User: A glutamine on one helix of my target, a Cellulomonas response regulator transcription factor, meets both chains of an antibody Fv. What surrounds it?

Target: MRAGEQVLDPKVTGVVVSQWRAWAAGRSTPEPSGGGGLALAVASLTQREREVLIAVARGGSNPDVADQLGVGEATVKAHVHALLRKLGCTTRTQLVVAAYESGLITVGH

Starting design: VH: EVQLQESGPGLVQPSQSLSITCTVSGFSLTSNRVHWVRQSPGKGLEWLGVIYPIGVSDYNAAFISRLSISKDNSKSQVFFKMNSLQTNDTAIYFCVRAKLGTNAFDYWGQGTLVTVSA VL: DVLMTQTPLSLPVSLGDQASISCRSSQTLLDDFGDNYLEWYLQKPGQSPKLLIYKASNRASGVPDRFSGSGSGTDFTLKISRVEAADLGVYYCFQNYYTPLTFGGGTKLEIK

Predicted starting complex, target first:
């Protein structure tokens, strides 16, 4: 595991899920963002965007994601920015939650 | 140097499960993704799914209810399991490496023919 | 799903001729960075497909320069400037941009 940045400790996953539930309570209203809109938004992502989302959700830093994809960190930052916009998120933590809530990743794996 | 080789059952009866093992060499599953593709006379080439280096799989939605892809990094093996086979699942099944960076399918296994018949 | 339509389905040629194969996608394959996620593969009888072109126009390692790919967005072309016997087989285009990843129906390059 790379030292330093943006890697979620496995022991804090429960805290992230709890914070997601509070955030999702404000977003679970179907209007105007659409209550099922997250699953549709994730389904519409490109293959590359889905891979970035998966890597971020598993605690990958931008350097880790760049290494996994074989691209530069600037490219990863651009993908993260696109994911935030497309999924209606403002933070990296919200992207992690979106990956789990959409069913792209399941807890414990 | 890079090789992928599928090992499967050949013949499967309808409603049974299919298990195929892809053994890879010349690259590591911890840094490379492996895809599954099948080829049949009726539907040509079909992408089935992928397993990423971190162990997460993604699937063609048409197969997600009956398909599971997993791996063992230390054994250099990727496992394909598909349930509830029918005769139209008769195909050659390939495991395929995607090239890092471009994601192009640069190395394919030789394929294993799976025939589903009563 | 992105539909990949290849034309022609069968392309009879004489050796030494130029061959041209078209592939059209139902959605753009051009990303925000200017890359087209379109690939070309050749499958010879009894063999697995082999990568020829990636990102629409880049030749894979070991592919002769008589093969060239062009196009962007939804319209793509593979050209073979001087067909050789080794080039015979079925050519597939493939989009590697949206899940599910999808292949064209194939174009059989064969001798007249």
């Amino acid at each position: 595991m790379r030292a330093g940045e943006q890697v979620l400790d496995p022991k804090v996953t429960g805290v992230v899920v709890s914070q997601w539930r509070a955030w999702a309570a404000g977003r679970s209203t179907p209007e105007p963002s659409g209550g099922g809109g997250l699953a549709l938004a994730v389904a519409s992502l490109t293959q590359r965007e889905r891979e970035v989302l998966i890597a971020v959700a598993r605690g990958g830093s931008n350097p880790d994601v760049a290494d996994q994809l074989g691209v530069g960190e600037a490219t990863v930052k651009a993908h993260v920015h696109a994911l935030l916009r497309k999924l209606g998120c403002t933070t990296r933590t919200q992207l992690v939650v979106a990956a789990y809530e959409s069913g792209l990743i399941t807890v414990g794996h | 140097e890079v090789q992928l080789q599928e090992s499967g059952p050949g013949l499967v009866q309808p409603s049974q499960s299919l298990s195929i093992t892809c053994t890879v060499s010349g690259f590591s599953l911890t840094s490379n993704r492996v895809h599954w593709v099948r080829q049949s006379p009726g539907k040509g080439l079909e992408w089935l799914g992928v397993i990423y280096p971190i162990g997460v799989s993604d699937y063609n939605a048409a197969f997600i209810s009956r398909l599971s892809i997993s791996k063992d990094n230390s054994k250099s093996q990727v496992f394909f399991k598909m349930n509830s086979l029918q005769t139209n699942d008769t195909a050659i099944y390939f495991c395929v490496r995607a090239k890092l960076g471009t994601n192009a399918f640069d190395y394919w296994g030789q394929g294993t023919l799976v025939t589903v018949s009563a | 799903d992105v539909l990949m339509t290849q034309t022609p389905l069968s392309l009879p040629v004489s050796l030494g001729d130029q061959a041209s194969i078209s592939c059209r996608s139902s959605q753009t394959l051009l990303d925000d960075f200017g890359d087209n996620y379109l690939e070309w593969y050749l499958q010879k009888p009894g063999q697995s497909p082999k990568l020829l072109i990636y990102k629409a126009s880049n030749r894979a390692s070991g592919v002769p320069d008589r093969f060239s790919g062009s196009g962007s967005g939804t319209d793509f072309t593979l050209k073979i400037s001087r067909v050789e016997a080794a080039d015979l087989g079925v050519y597939y285009c493939f989009q590697n941009y949206y899940t599910p990843l999808t292949f064209g129906g194939g174009t059989k390059l064969e001798i007249k």

Model: That glutamine is Gln47, and close by are the charged Arg48, Arg50 and Glu51 and the hydrophobic Ile54. I mark binder residues H: for heavy chain and L: for light, numbered sequentially along each; unprefixed residues are the target's. All structures and outcomes here are computed predictions, and real binding may differ.

User: Is the H:Arg33Leu mutant better, worse or the same at binding?

Model: Far worse, by prediction. H:Arg33 in CDR-H1 forms a salt bridge with Glu51, though it sits near the like-charged Arg48. Leucine yields no reliable pose, probably because it cannot pair with the acid.

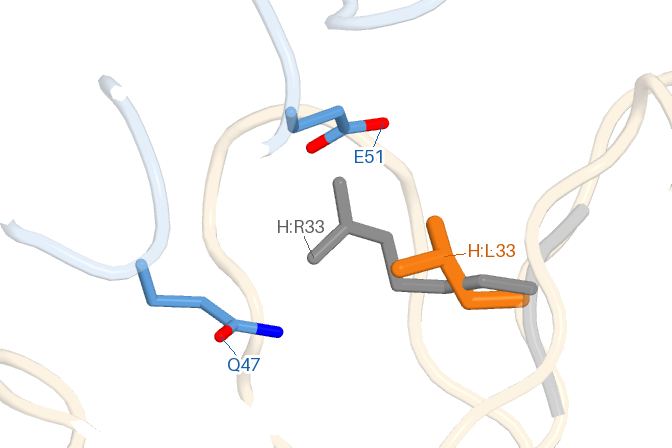
H:Arg33Leu overlaid on the earlier pose near Gln47 and Glu51, with the old side chain gray, the new orange and target residues blue. The close-ups each come from a single predicted structure, whose polar contacts are dashed; the text follows the consensus of the predictions, so the two can differ.

User: Does L:Tyr97Lys damage the interface?

Model: Yes, binding likely suffers greatly. L:Tyr97 in CDR-L3 rests against Thr46 and makes a backbone-to-backbone hydrogen bond with Gln47. With lysine the complex is uncertain; a flexible, charged chain may replace the ring poorly.

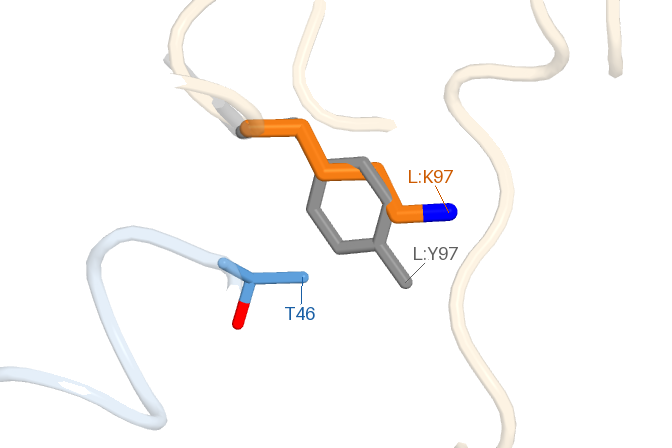
L:Tyr97Lys beside Thr46.

User: Is H:Arg33Lys harmful or helpful?

Model: Predicted to be helpful, so it enters the working design. Lysine keeps the Glu51 salt bridge without the close approach to Arg48, which plausibly eases repulsion. Elsewhere, L:Asn96 gains hydrogen bonds to Gln47, and L:Thr99 gains one to Arg50.

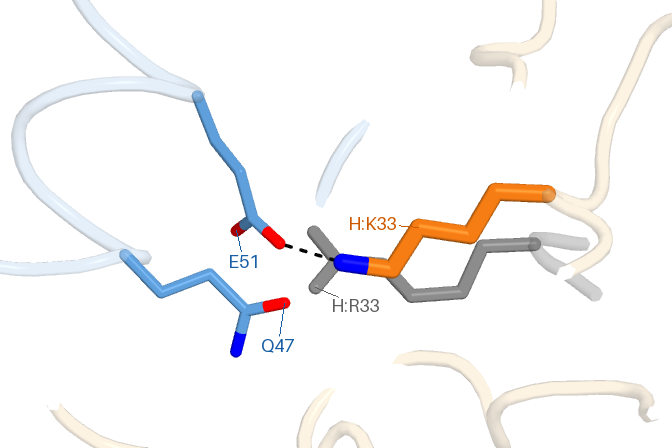
H:Arg33Lys with Gln47 and Glu51.

User: Is binding impaired by H:Asn103Tyr?

Model: Yes, it is modelled as impaired. H:Asn103 in CDR-H3 hydrogen-bonds to Glu51, whereas tyrosine lies against Arg48. L:Tyr37 and L:Asn96 also pick up Arg48 contacts, but the bonds from H:Gly101 to Arg48 and L:Asn96 to Gln47 disappear. The bulky ring seems to upset the polar network.

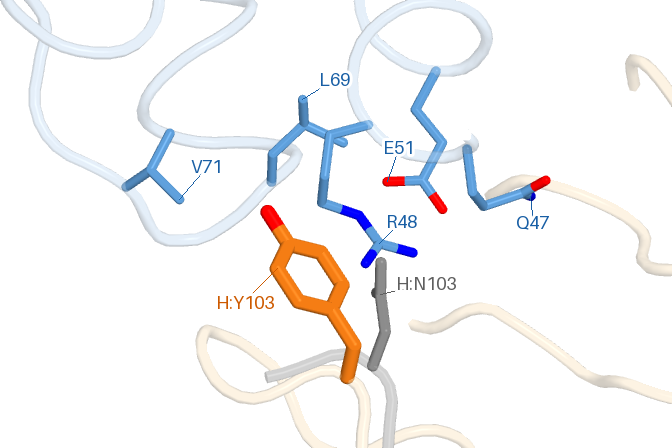
H:Asn103Tyr among Gln47, Arg48, Glu51, Leu69 and Val71.

User: Should the L:Tyr37Arg mutant keep, gain or lose binding?

Model: It is likely to lose a great deal. L:Tyr37 in CDR-L1 has no steady target contact, so lost contacts don't explain why no dependable pose emerges. A positive charge near Arg48 may be unwelcome.

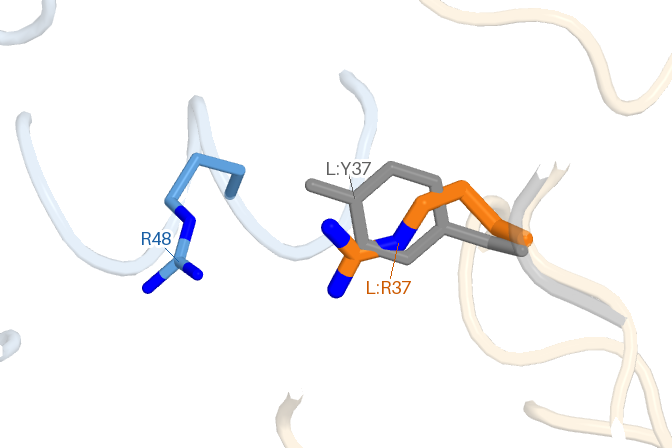
L:Tyr37Arg overlaid on the earlier pose near Arg48.

User: How does L:Asn96Ser compare with the working design?

Model: Its predicted binding is much worse. L:Asn96 in CDR-L3 hydrogen-bonds to Gln47 through both backbone and side chain. Serine, perhaps too short to do the same, leaves the placement in doubt.

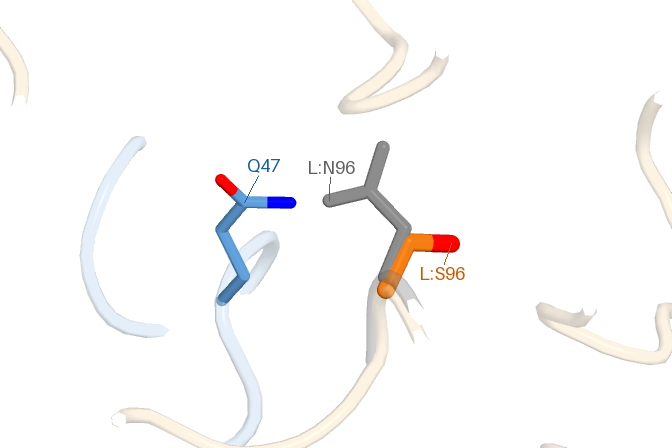
L:Asn96Ser overlaid on the earlier pose beside Gln47.

User: Would L:Thr99Glu hurt the interface?

Model: Yes, severely, according to the prediction. L:Thr99 in CDR-L3 touches Gln47 and Arg50 and hydrogen-bonds to the latter. Glutamate might seem a natural partner for arginine, yet no convincing complex forms. One possibility is repulsion from H:Asp58, which already pairs with Arg50.

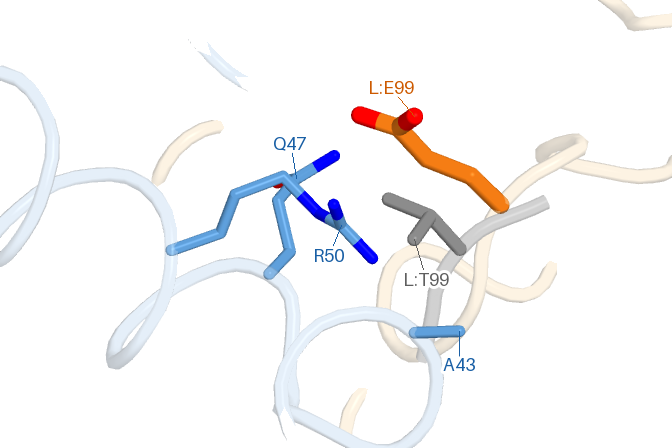
L:Thr99Glu with Ala43, Gln47 and Arg50.

User: Does H:Ile54Gln help or harm the complex?

Model: It is expected to help, and joins H:Lys33 in the working design. Like isoleucine, glutamine at this CDR-H2 position packs against the target's Ile54 and Arg58, but it also reaches Gln68 with a hydrogen bond. That seems to outweigh H:Val56 losing touch with Arg58.

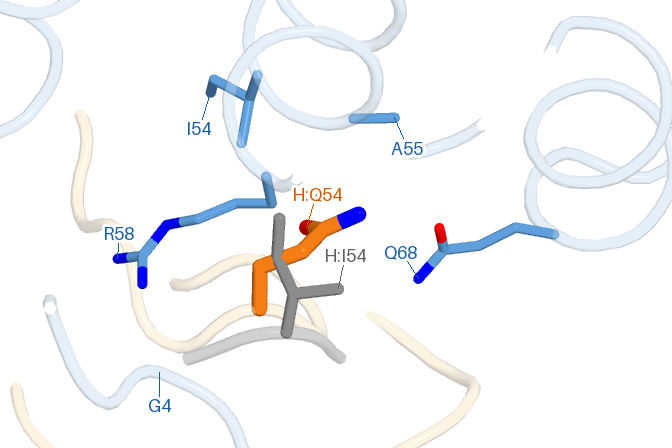
H:Ile54Gln among the target's Ile54, Ala55, Arg58 and Gln68.

User: Does H:Tyr52Gly impair binding?

Model: Yes, heavily, in the model. H:Tyr52 in CDR-H2 covers Glu51 and Ile54. Glycine gives no trustworthy pose, presumably because it removes that packing and loosens the loop.

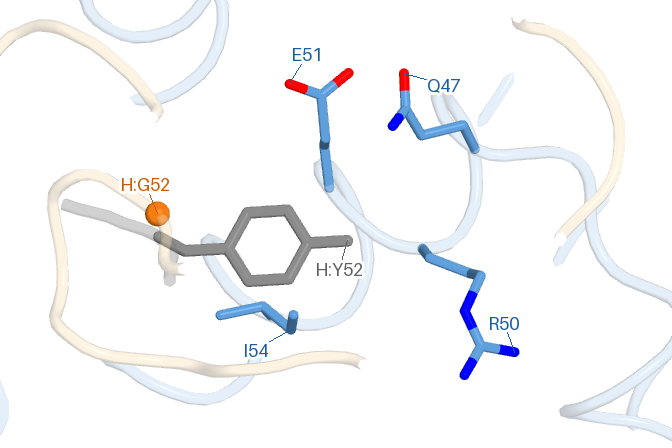
H:Tyr52Gly overlaid on the earlier pose near Gln47, Arg50, Glu51 and Ile54.

User: Is L:Tyr97Ala expected to keep, gain or lose binding?

Model: It is likely to lose some. Alanine retains the backbone bond to Gln47 but gives up the Thr46 packing. L:Phe33 shifts from Thr75 to His79, L:Thr99 loses contact with Gln47, and L:Asp32 approaches the like-charged Glu49. The ring apparently helps seat the light chain.

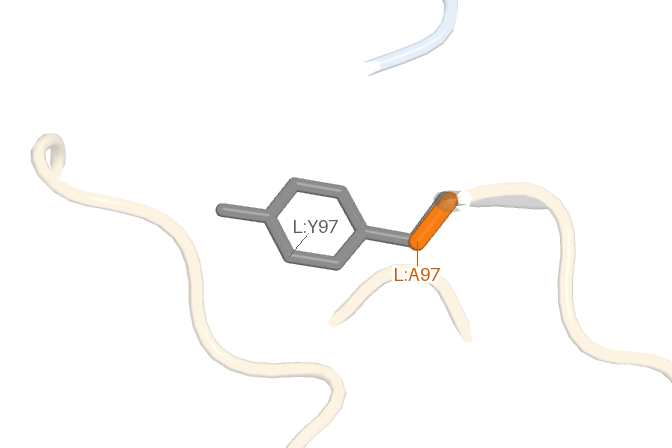
L:Tyr97Ala, with the old binder overlaid on the new pose and no target residue near enough to draw.

User: Is the L:Asn96Gly mutant better, worse or unchanged?

Model: Far worse in the prediction. L:Asn96 only grazes Gln47 in the current working design, so direct contact hardly explains why glycine leaves the pose unresolved. Given the serine result too, asparagine may help shape CDR-L3.

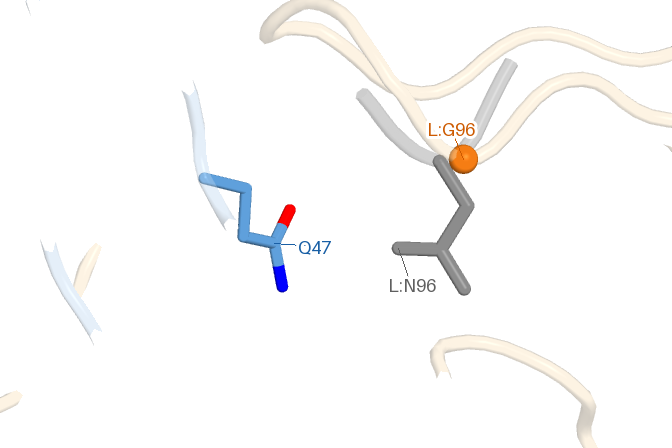
L:Asn96Gly beside Gln47.

User: Does H:Gln54Phe weaken the interface?

Model: No, binding likely holds about level, and the working design keeps glutamine. Phenylalanine gives up the Gln68 hydrogen bond and the Ile54 contact, but lies against Arg58 and Gln68. Reaching Gln68 may matter more than the kind of contact made.

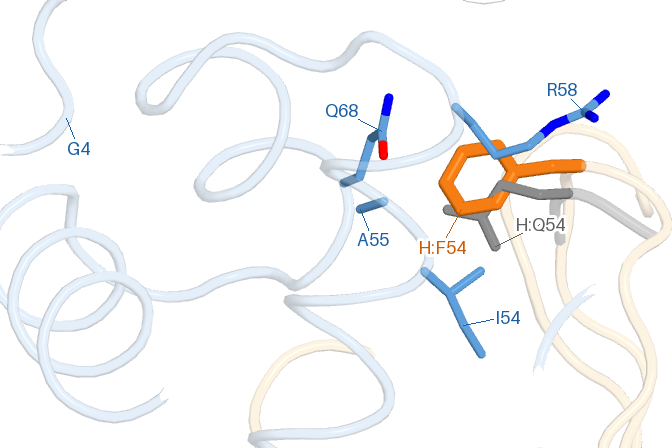
H:Gln54Phe among the target's Ile54, Ala55, Arg58 and Gln68.

User: Is H:Asn103Arg helpful or harmful?

Model: Very harmful, as modelled. Asparagine's hydrogen bond to Glu51 gives way to an uncertain complex. Arginine could in principle pair with the acid, but it probably crowds the site and adds positive charge near H:Lys33 and Arg48.

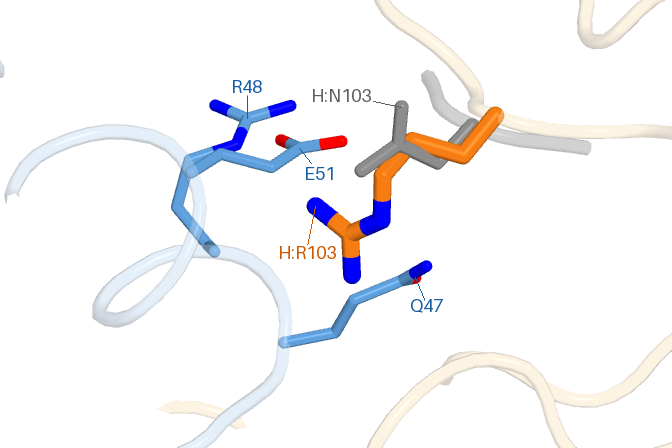
H:Asn103Arg with Gln47, Arg48 and Glu51.

User: Is binding compromised by H:Asp58Val?

Model: Yes, a large loss is predicted. H:Asp58 in CDR-H2 forms a salt bridge with Arg50. Valine cannot offer that charge, which is the likely reason no credible pose appears.

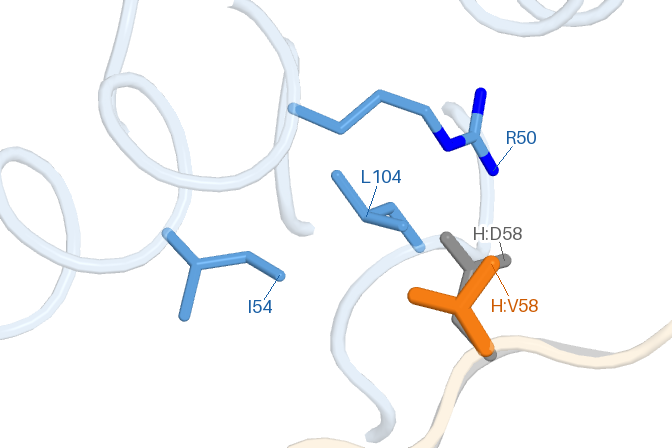
H:Asp58Val overlaid on the earlier pose near Arg50, Ile54 and Leu104.

User: Would H:Tyr52Asp keep, gain or lose binding?

Model: It is likely to lose binding, though less than with glycine. Where tyrosine covers Glu51 and Ile54, aspartate just brushes Ile54. H:Gln54 also loses its packing with Arg58, and H:Val56 with Ile105. A small acid seems ill suited to a spot between another acid and a hydrophobic side chain.

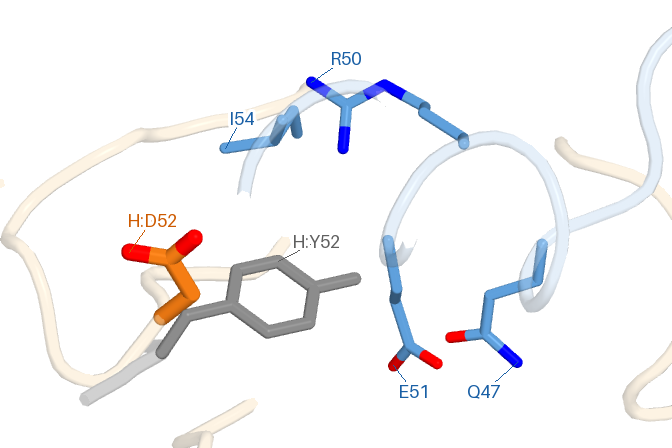
H:Tyr52Asp with Gln47, Arg50, Glu51 and Ile54.

User: Does L:Thr99Tyr bind better, worse or the same?

Model: Better, by prediction, and it is carried forward. At this stage threonine only packs against Gln47 and Arg50; tyrosine keeps both contacts and adds a hydrogen bond to Gln47. H:Lys33 gains packing with Glu51 and H:Gln54 a backbone hydrogen bond to Arg58, while L:Leu101 loses contact with Gln47. A neutral ring with a polar tip appears to suit this spot.

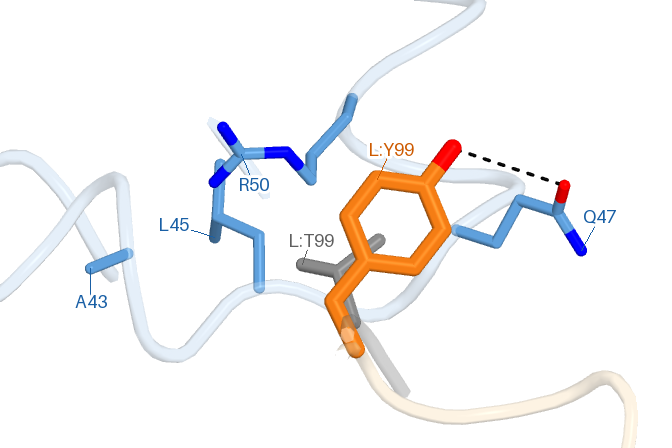
L:Thr99Tyr with Ala43, Leu45, Gln47 and Arg50.

User: Which design is best overall?

Model: The one combining H:Arg33Lys, H:Ile54Gln and L:Thr99Tyr. It is predicted to bind far better than the start, and its interface is modelled with confidence.

Final design: VH: EVQLQESGPGLVQPSQSLSITCTVSGFSLTSNKVHWVRQSPGKGLEWLGVIYPQGVSDYNAAFISRLSISKDNSKSQVFFKMNSLQTNDTAIYFCVRAKLGTNAFDYWGQGTLVTVSA VL: DVLMTQTPLSLPVSLGDQASISCRSSQTLLDDFGDNYLEWYLQKPGQSPKLLIYKASNRASGVPDRFSGSGSGTDFTLKISRVEAADLGVYYCFQNYYYPLTFGGGTKLEIK

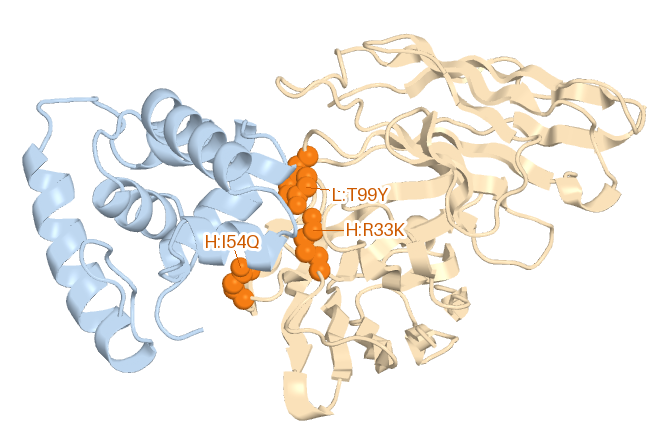
The whole final complex, with the target pale blue, the binder pale orange and side chains that differ from the start as orange spheres.

User: What does this target want from a binder?

Model: The predictions favor surrounding Gln47 with hydrogen bonds, here from H:Lys33, L:Asn96, L:Tyr99 and the backbone of L:Tyr97. They also favor two charge pairs: a base at H:33 for Glu51, preferably lysine, and aspartate at H:58 for Arg50. The small, neutral H:Asn103 gives Glu51 a further partner.

Around this polar center, they favor tyrosine at H:52 against Glu51 and Ile54, tyrosine at L:97 against Thr46, and a side chain at H:54 that spans Arg58 and Gln68, either glutamine or phenylalanine. H:Leu100 and H:Gly101 meet Leu69, and L:Phe33 meets Thr75 and Ala78, although no mutant tests those positions.

They argue against removing either salt bridge, shrinking H:Tyr52, L:Asn96 or L:Tyr97, and adding bulk at H:103. New charges at H:52, H:103, L:37, L:97 and L:99 all lower predicted binding, even where an opposite charge lies nearby on the target.